Redesigning a minibinder for deoxyribose-phosphate aldolase

The target was deoxyribose-phosphate aldolase from Clostridia: MKQQNKVLNAKEIAKMIDYPMLKPEMTDEEVIEGCKIANEYSVATVCVRPYDVATCKKILENSEVLISAVIGFPHGNSTTAAKLYEAIKAMEDGAVELDIVMPIGKIRSGDWDYVKEDVRTVTEACHERNVLVKIIFENAYLTNEEIAKCCKLCEELKVDFVKTSTGFAGTGATLEHIKLMRESCGPQVAIKASGGIRTLEQVLELYKAGATRIGTSATQKIMEEVK

The starting design was an 86-residue minibinder: DRRERRRRRERRRRSRKGRDPEINAFFDRLDEAAERGAGPEVDDEGLDWEERIEARTRGRREQEAAGLRGPPSDDFVDRVEEVFDR

The predicted pose of the binder on its target:
Amino acid sequence: MKQQNKVLNAKEIAKMIDYPMLKPEMTDEEVIEGCKIANEYSVATVCVRPYDVATCKKILENSEVLISAVIGFPHGNSTTAAKLYEAIKAMEDGAVELDIVMPIGKIRSGDWDYVKEDVRTVTEACHERNVLVKIIFENAYLTNEEIAKCCKLCEELKVDFVKTSTGFAGTGATLEHIKLMRESCGPQVAIKASGGIRTLEQVLELYKAGATRIGTSATQKIMEEVK
Amino acid sequence: DRRERRRRRERRRRSRKGRDPEINAFFDRLDEAAERGAGPEVDDEGLDWEERIEARTRGRREQEAAGLRGPPSDDFVDRVEEVFDR
């Protein structure tokens, strides 16, 4: 297993962060405030509901912070056509990364033909615009064998990131799962850890285990802990 | 080649008759983007995750600078429409 050993400065830690604004009850004012926080710390992206993409792009038009949108979120159970339409619309509105949930129930059913076609379709759509695709497994519902097989599938399909969790399933990223994901696909596939990450110590542990993007709303606390 | 691409787009528009206007507008936007041409293809063979992400990011920025905002090919638009028709 390859571990990452680089000592990260504050700017590098900030560029590992995707700042999520995904709670269904968030108001427009809360989204605006989240964009301001993300901009203050110059994180990698805001990770937003599809209908917030155009608004966030406008707020962040002069910022280095990029826009990611969630697709088929959080359950992964939209049809492939619905995911595809949602993905293309989000990219048209300004998203340059997409966090797309796998069809969890089809994975659990062992219908790998469905899973492969679903992931391939949305990945190709992203790559036609050179948008980064991050595929969310929802590890809380999967066995280690299923997680490993999802990793191999995503590697075959040239997915940019494999991602642990939506944050909506009760458990989040674990070191065990990050290590398993790192071992289950080649170095060309990046790993995003999400769910339950609140401290700099957790970020650095996940980084050493192989994660290079972190989904966390605790950005301010984490960045204040950086020396 | 321009005539063939124009014929393909025309055939797609004919096949869309009678469908929801919002869905048709969506496909019209894809066709318009394809008319502007493809941006540079990203060669990611042999790259690690950092190099691959950087190459894709660079490709996207080049597309944006050239005014290329949509999918690069009529083949891609045909595949999207096929998924919608399943």

Every structure and every effect on binding described here came from computation, not experiment.

With V80A introduced, the binder's predicted affinity for the target held steady. Val80, in the binder's fourth helix, had rested against the target's Leu84 and Ile88, whereas the smaller alanine only grazed Leu84. The binder's Val83 also lost Leu84, but its Phe76 picked up that residue and Glu124, and its Ser73 gained a hydrogen bond to the target's Glu128. These gains may have offset the losses. The starting design remained the baseline, the design to beat.

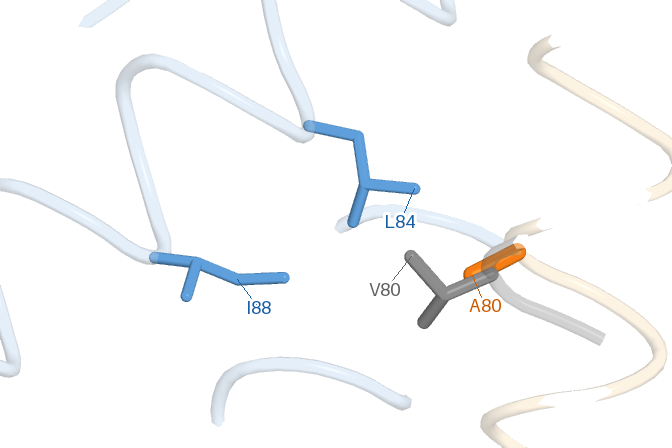
V80A beside the target's Leu84 and Ile88, with the old side chain in gray, the new one in orange and target residues in blue. These views use one predicted model apiece and draw its polar contacts as dashes; the text counts only contacts that most of the models share.

With F26I/R69E/R86K, predicted binding weakened. In the baseline, Phe26 in the second helix lay against the target's Tyr85 and Ile88. In the binder's loops, Arg69 made a backbone hydrogen bond to the target's Arg129, and Arg86 formed a salt bridge with the target's Glu117. The candidate could not be placed reliably on the target, and no single change could be blamed.

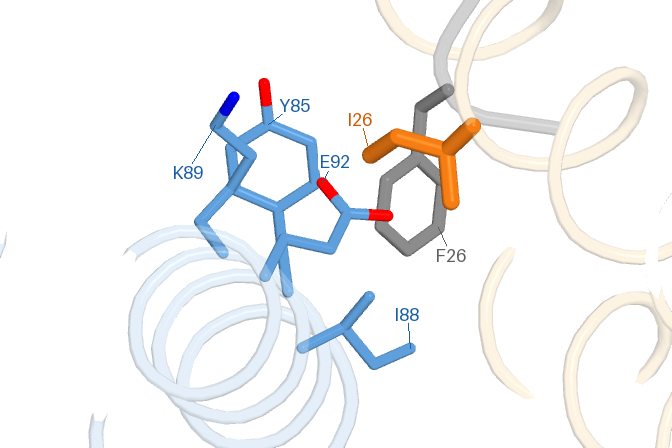
F26I near the target's Tyr85, Ile88, Lys89 and Glu92.

The prediction for G59A/R69P/P71A/V80A was that it would make binding stronger. Ala59, in the binder's third helix, settled against the target's Asn130, which glycine had hardly reached. Alanine also favors a helix more than glycine does, so it may have helped in two ways. The other changes gave up contact with the target: Pro69 lost the bond to Arg129, Ala71 only brushed Glu128, and Ala80 again drew back from Leu84 and Ile88.

Elsewhere, the binder's Leu30 gained contact with the target's Ile88, and its Arg56 gained a hydrogen bond to Asn130. V80A had been neutral alone, but the credit could not be assigned to any one change. All four entered the new baseline.

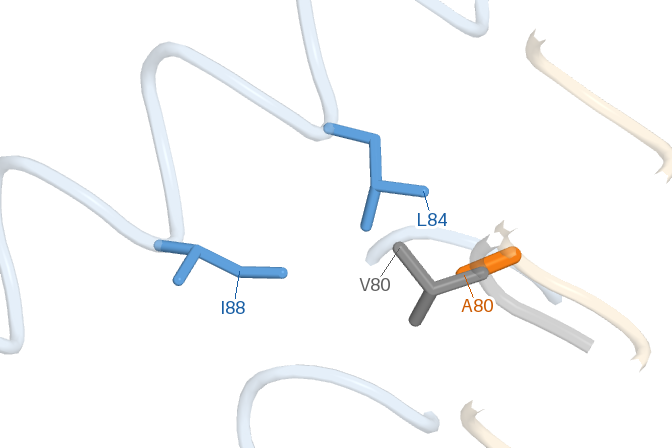
V80A, one of this candidate's four changes, with the target's Leu84 and Ile88.

Relative to that baseline, I53F made a poorer predicted binder. Ile53, in the third helix, had fitted against Leu132 and Phe161 on the target's strands. Phenylalanine kept only Leu132, and the binder's neighboring Arg52 lost a hydrogen bond to the target's Val159 backbone while gaining a salt bridge to Asp160. Both side chains are hydrophobic, so the ring's size or shape was the likelier problem.

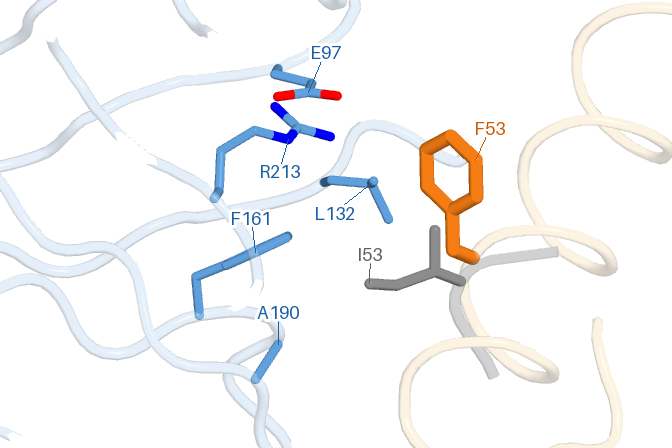
I53F among target residues including Leu132, Phe161 and Ala190.

Introduced into the same baseline, L30V was a setback for predicted binding. Leu30 had reached from the binder's second helix to the target's Ile88, but valine made no consistent contact. Being one carbon shorter, it probably could not span the gap.

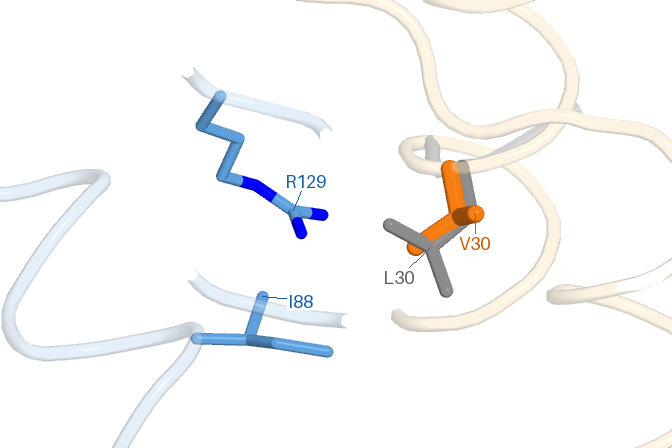
L30V with the target's Ile88 and Arg129.

The affinity computed for R29V/L30I/R56H trailed far behind that of the baseline. The binder's Arg29 had formed a salt bridge with the target's Glu92, though it also sat near the positive Lys89. Arg56, in the third helix, had lain along the target's His127, Asn130 and Leu132, hydrogen bonding to Asn130 and pairing with Asp160. Histidine is shorter and mostly uncharged, so it was unlikely to do all of that. However, Leu30 changed too, and there was no dependable bound structure to show which loss mattered.

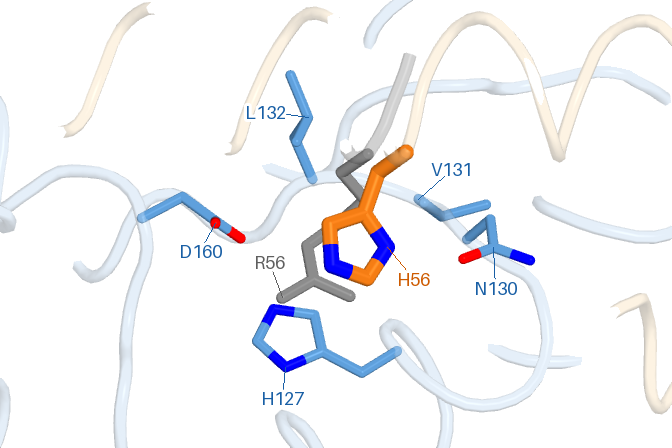
R56H with the target's His127, Asn130, Val131, Leu132 and Asp160.

With E22F/T57D/Q63A/A71Y introduced, modelled affinity stayed about level, and the baseline was kept. The binder gave up hydrogen bonds from Glu22 to the target's Tyr85 and from Gln63 to the target's Asn130, while its new Asp57 and Tyr71 only skimmed the surface. Those bonds may have been worth little, as is common where water can take their place.

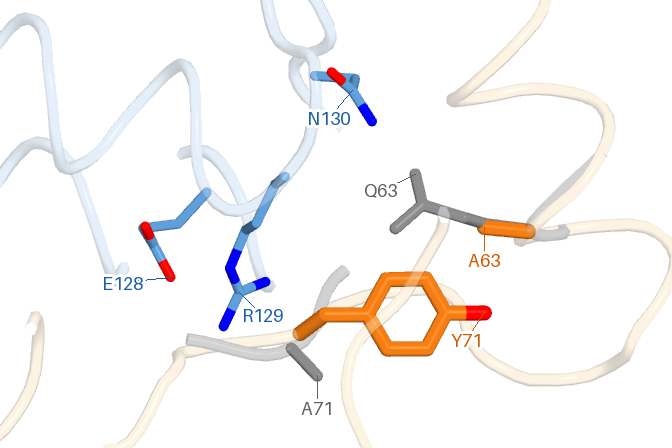
A71Y and Q63A near the target's Glu128, Arg129 and Asn130.

With R56L/A59L/V83W, predicted binding weakened sharply, and no trustworthy complex emerged. Leucine could supply neither the salt bridge nor the side-chain hydrogen bond of the binder's Arg56. The other changes added bulk where Ala59 had met the target's Asn130 and Val83 had met the target's Thr80 and Ala81. A second steep drop involving Arg56 suggested that it mattered, although crowding was also plausible.

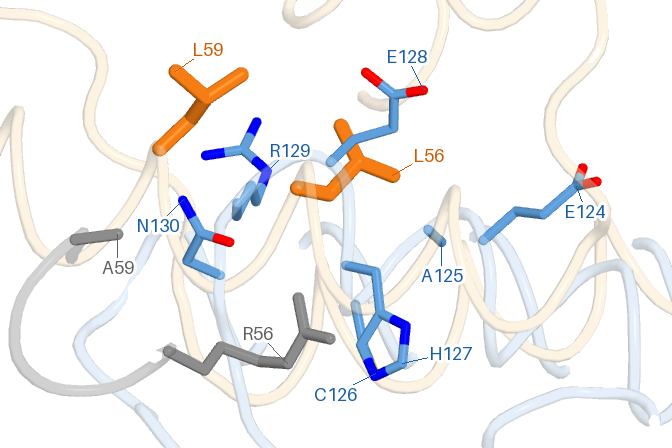
R56L and A59L, laid onto the baseline's pose, beside the target's stretch from Glu124 to Asn130.

According to the prediction, R52G would make binding far weaker. Arg52, in the binder's third helix, had leaned on the target's Lys158 and Gln188 and hydrogen bonded to the backbone of Val159 and Gln188. Glycine removed the whole side chain and may also have loosened the helix. This one change left the binder without a convincing position on the target.

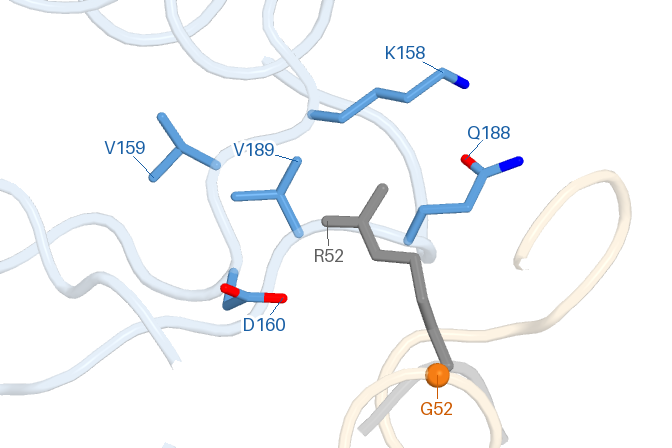
R52G with the target's Lys158, Val159, Asp160, Gln188 and Val189.

Compared with the baseline, L30R made a much poorer binder in the model, again with no reliable placement. It replaced the leucine resting on the target's Ile88 with a positive charge in the neighborhood of the target's Arg129. Together with L30V, this suggested that the position needed both reach and a nonpolar side chain.

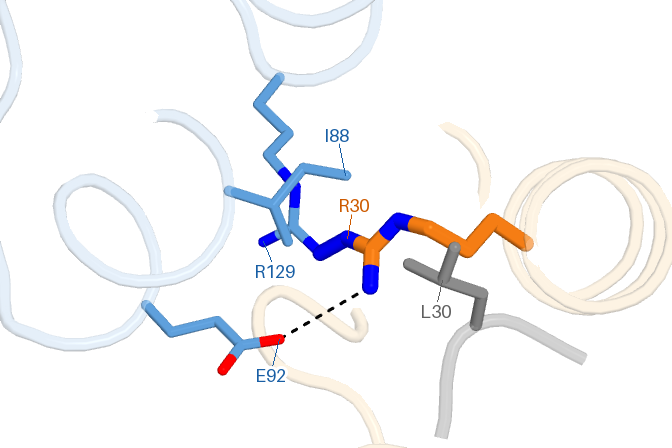
L30R near the target's Ile88, Glu92 and Arg129.

P21R/G39P/I53E/F84L was a large setback for computed binding. The binder's Pro21 and Gly39 had no lasting target contacts, though changing them could have altered its backbone. Glutamate at position 53 put a charge where isoleucine had met the target's hydrophobic Leu132 and Phe161, and leucine replaced the ring that had covered the target's Ala81 and Tyr85. Burying a charge is costly, which made I53E a reasonable suspect, but the complex was too uncertain to confirm it.

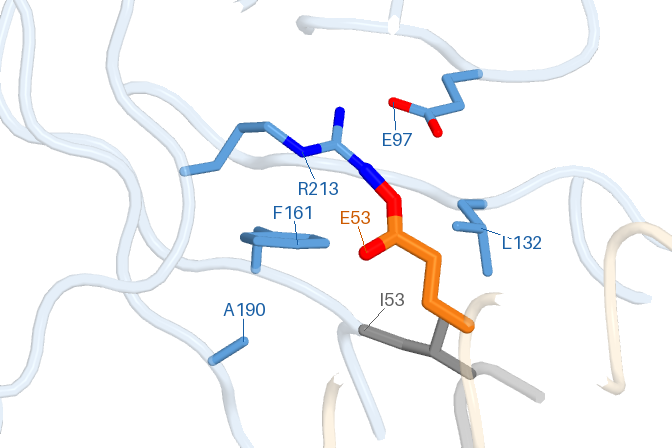
I53E among target residues including Glu97, Leu132, Phe161 and Arg213.

The predicted affinity conferred by P40I exceeded that of the baseline, and the change was carried forward. This binder loop position made a backbone hydrogen bond to the target's Asn130 both before and after, so the contacts did not explain the gain. Removing proline's ring may have let the loop sit more comfortably.

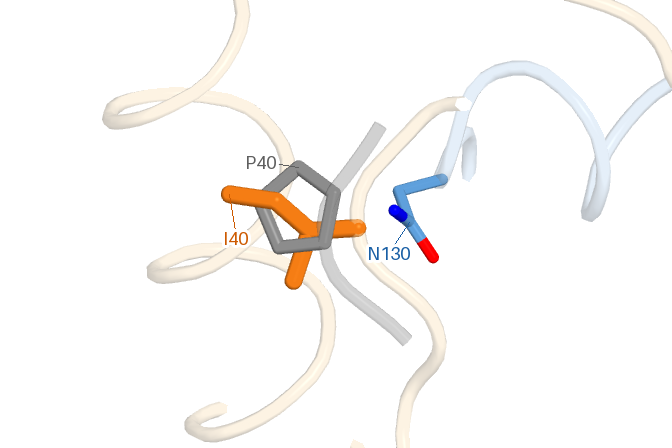
P40I beside the target's Asn130.

With G39A/P72W/A80V introduced, expected affinity was essentially unchanged. Trp72 spread from a binder loop across the target's Ile88, Met91, Glu128 and Arg129, and the restored Val80 regained Leu84 and Ile88. Meanwhile, the binder's Leu30 lost Ile88 and its Phe76 lost Glu124. The new packing may have largely displaced the old, and the changes were not kept.

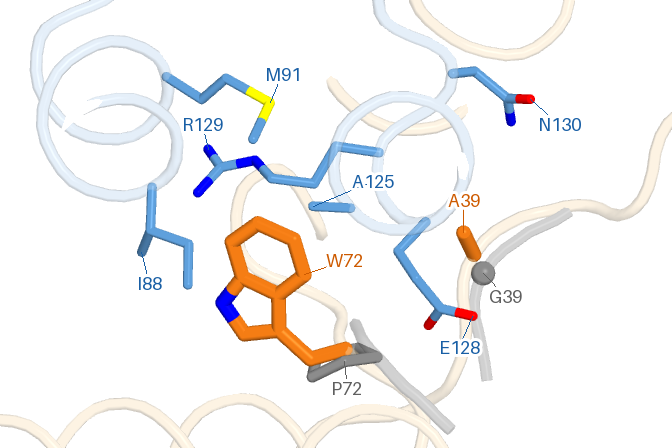
P72W and G39A with target residues including Ile88, Met91, Glu128, Arg129 and Asn130.

With F76N, modelled binding weakened. Phe76, in the binder's fourth helix, had nestled among the target's Ile88, Glu124, Ala125 and Glu128. Asparagine reached only Glu128, to which it hydrogen bonded. That bond apparently could not make up for the broad nonpolar surface of the ring, and Phe76 stayed.

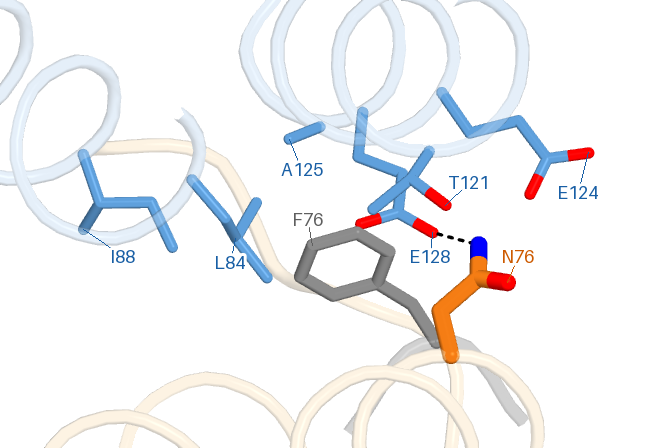
F76N with target residues including Ile88, Glu124, Ala125 and Glu128.

F26L/L68R/P72V was predicted to make binding far stronger, and it became the baseline. The binder's Leu26 kept phenylalanine's contacts with the target's Tyr85 and Ile88, so an aromatic ring was not required there. In the binder's loop, Val72 lay against the target's Arg129, whereas proline had only brushed Glu128, and Arg68 found no stable partner. The binder's Val83 also regained the target's Leu84, while Phe76 lost Glu124. A better fit at positions 26 and 72 may have contributed, but none of the three changes was tested alone, and these modest shifts did not fully explain so large a gain.

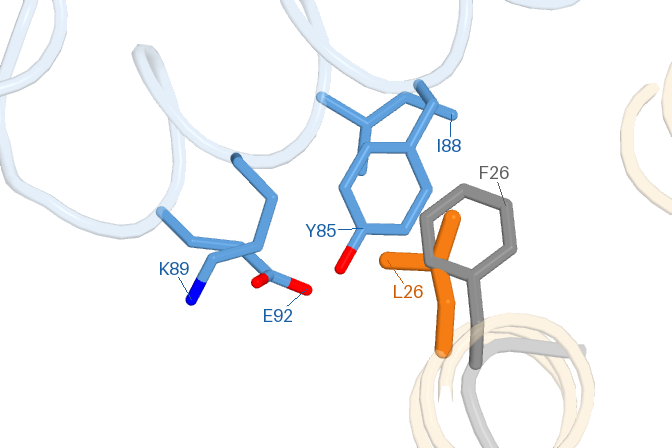
F26L near the target's Tyr85, Ile88, Lys89 and Glu92.

That candidate was the best design overall, with predicted binding far better than at the start. It carried F26L/P40I/G59A/L68R/R69P/P71A/P72V/V80A.

Its sequence was: DRRERRRRRERRRRSRKGRDPEINALFDRLDEAAERGAGIEVDDEGLDWEERIEARTRARREQEAAGRPGAVSDDFVDRAEEVFDR

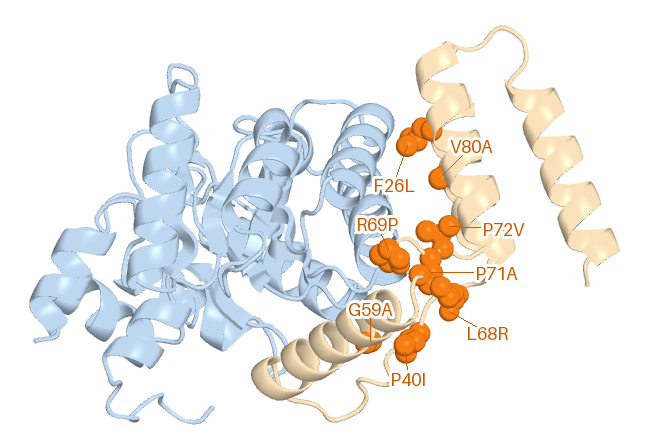
The whole final complex, with the target in pale blue, the binder in pale orange and the side chains that differ from the start as orange spheres.

Against this target, the predictions favored a third helix that combined long, positive side chains with well-fitted hydrophobic ones. Single changes supported the binder's Arg52, which bonded to the target's backbone, and Ile53, which suited the target's Leu132 and Phe161 better than a ring did. Arg56, paired with the target's Asp160, also looked important, though it was only replaced alongside other residues. The binder's Trp49 sat against the target's Pro187 and its neighbors, and its Asp44 and Arg79 formed salt bridges with Lys158 and Glu124, but these three were never varied.

Facing the target's helices, the predictions favored leucine at binder position 30 and a broad nonpolar side chain such as phenylalanine at 76. They also preferred isoleucine to proline at loop position 40, while Leu26, Ala59 and Val72 were supported only as parts of successful combinations. They argued against stripping out the third helix's Arg52 or Arg56, shortening Leu30, or putting charged and polar groups into the hydrophobic contacts, and they gave no sure reward for simply touching more of the target.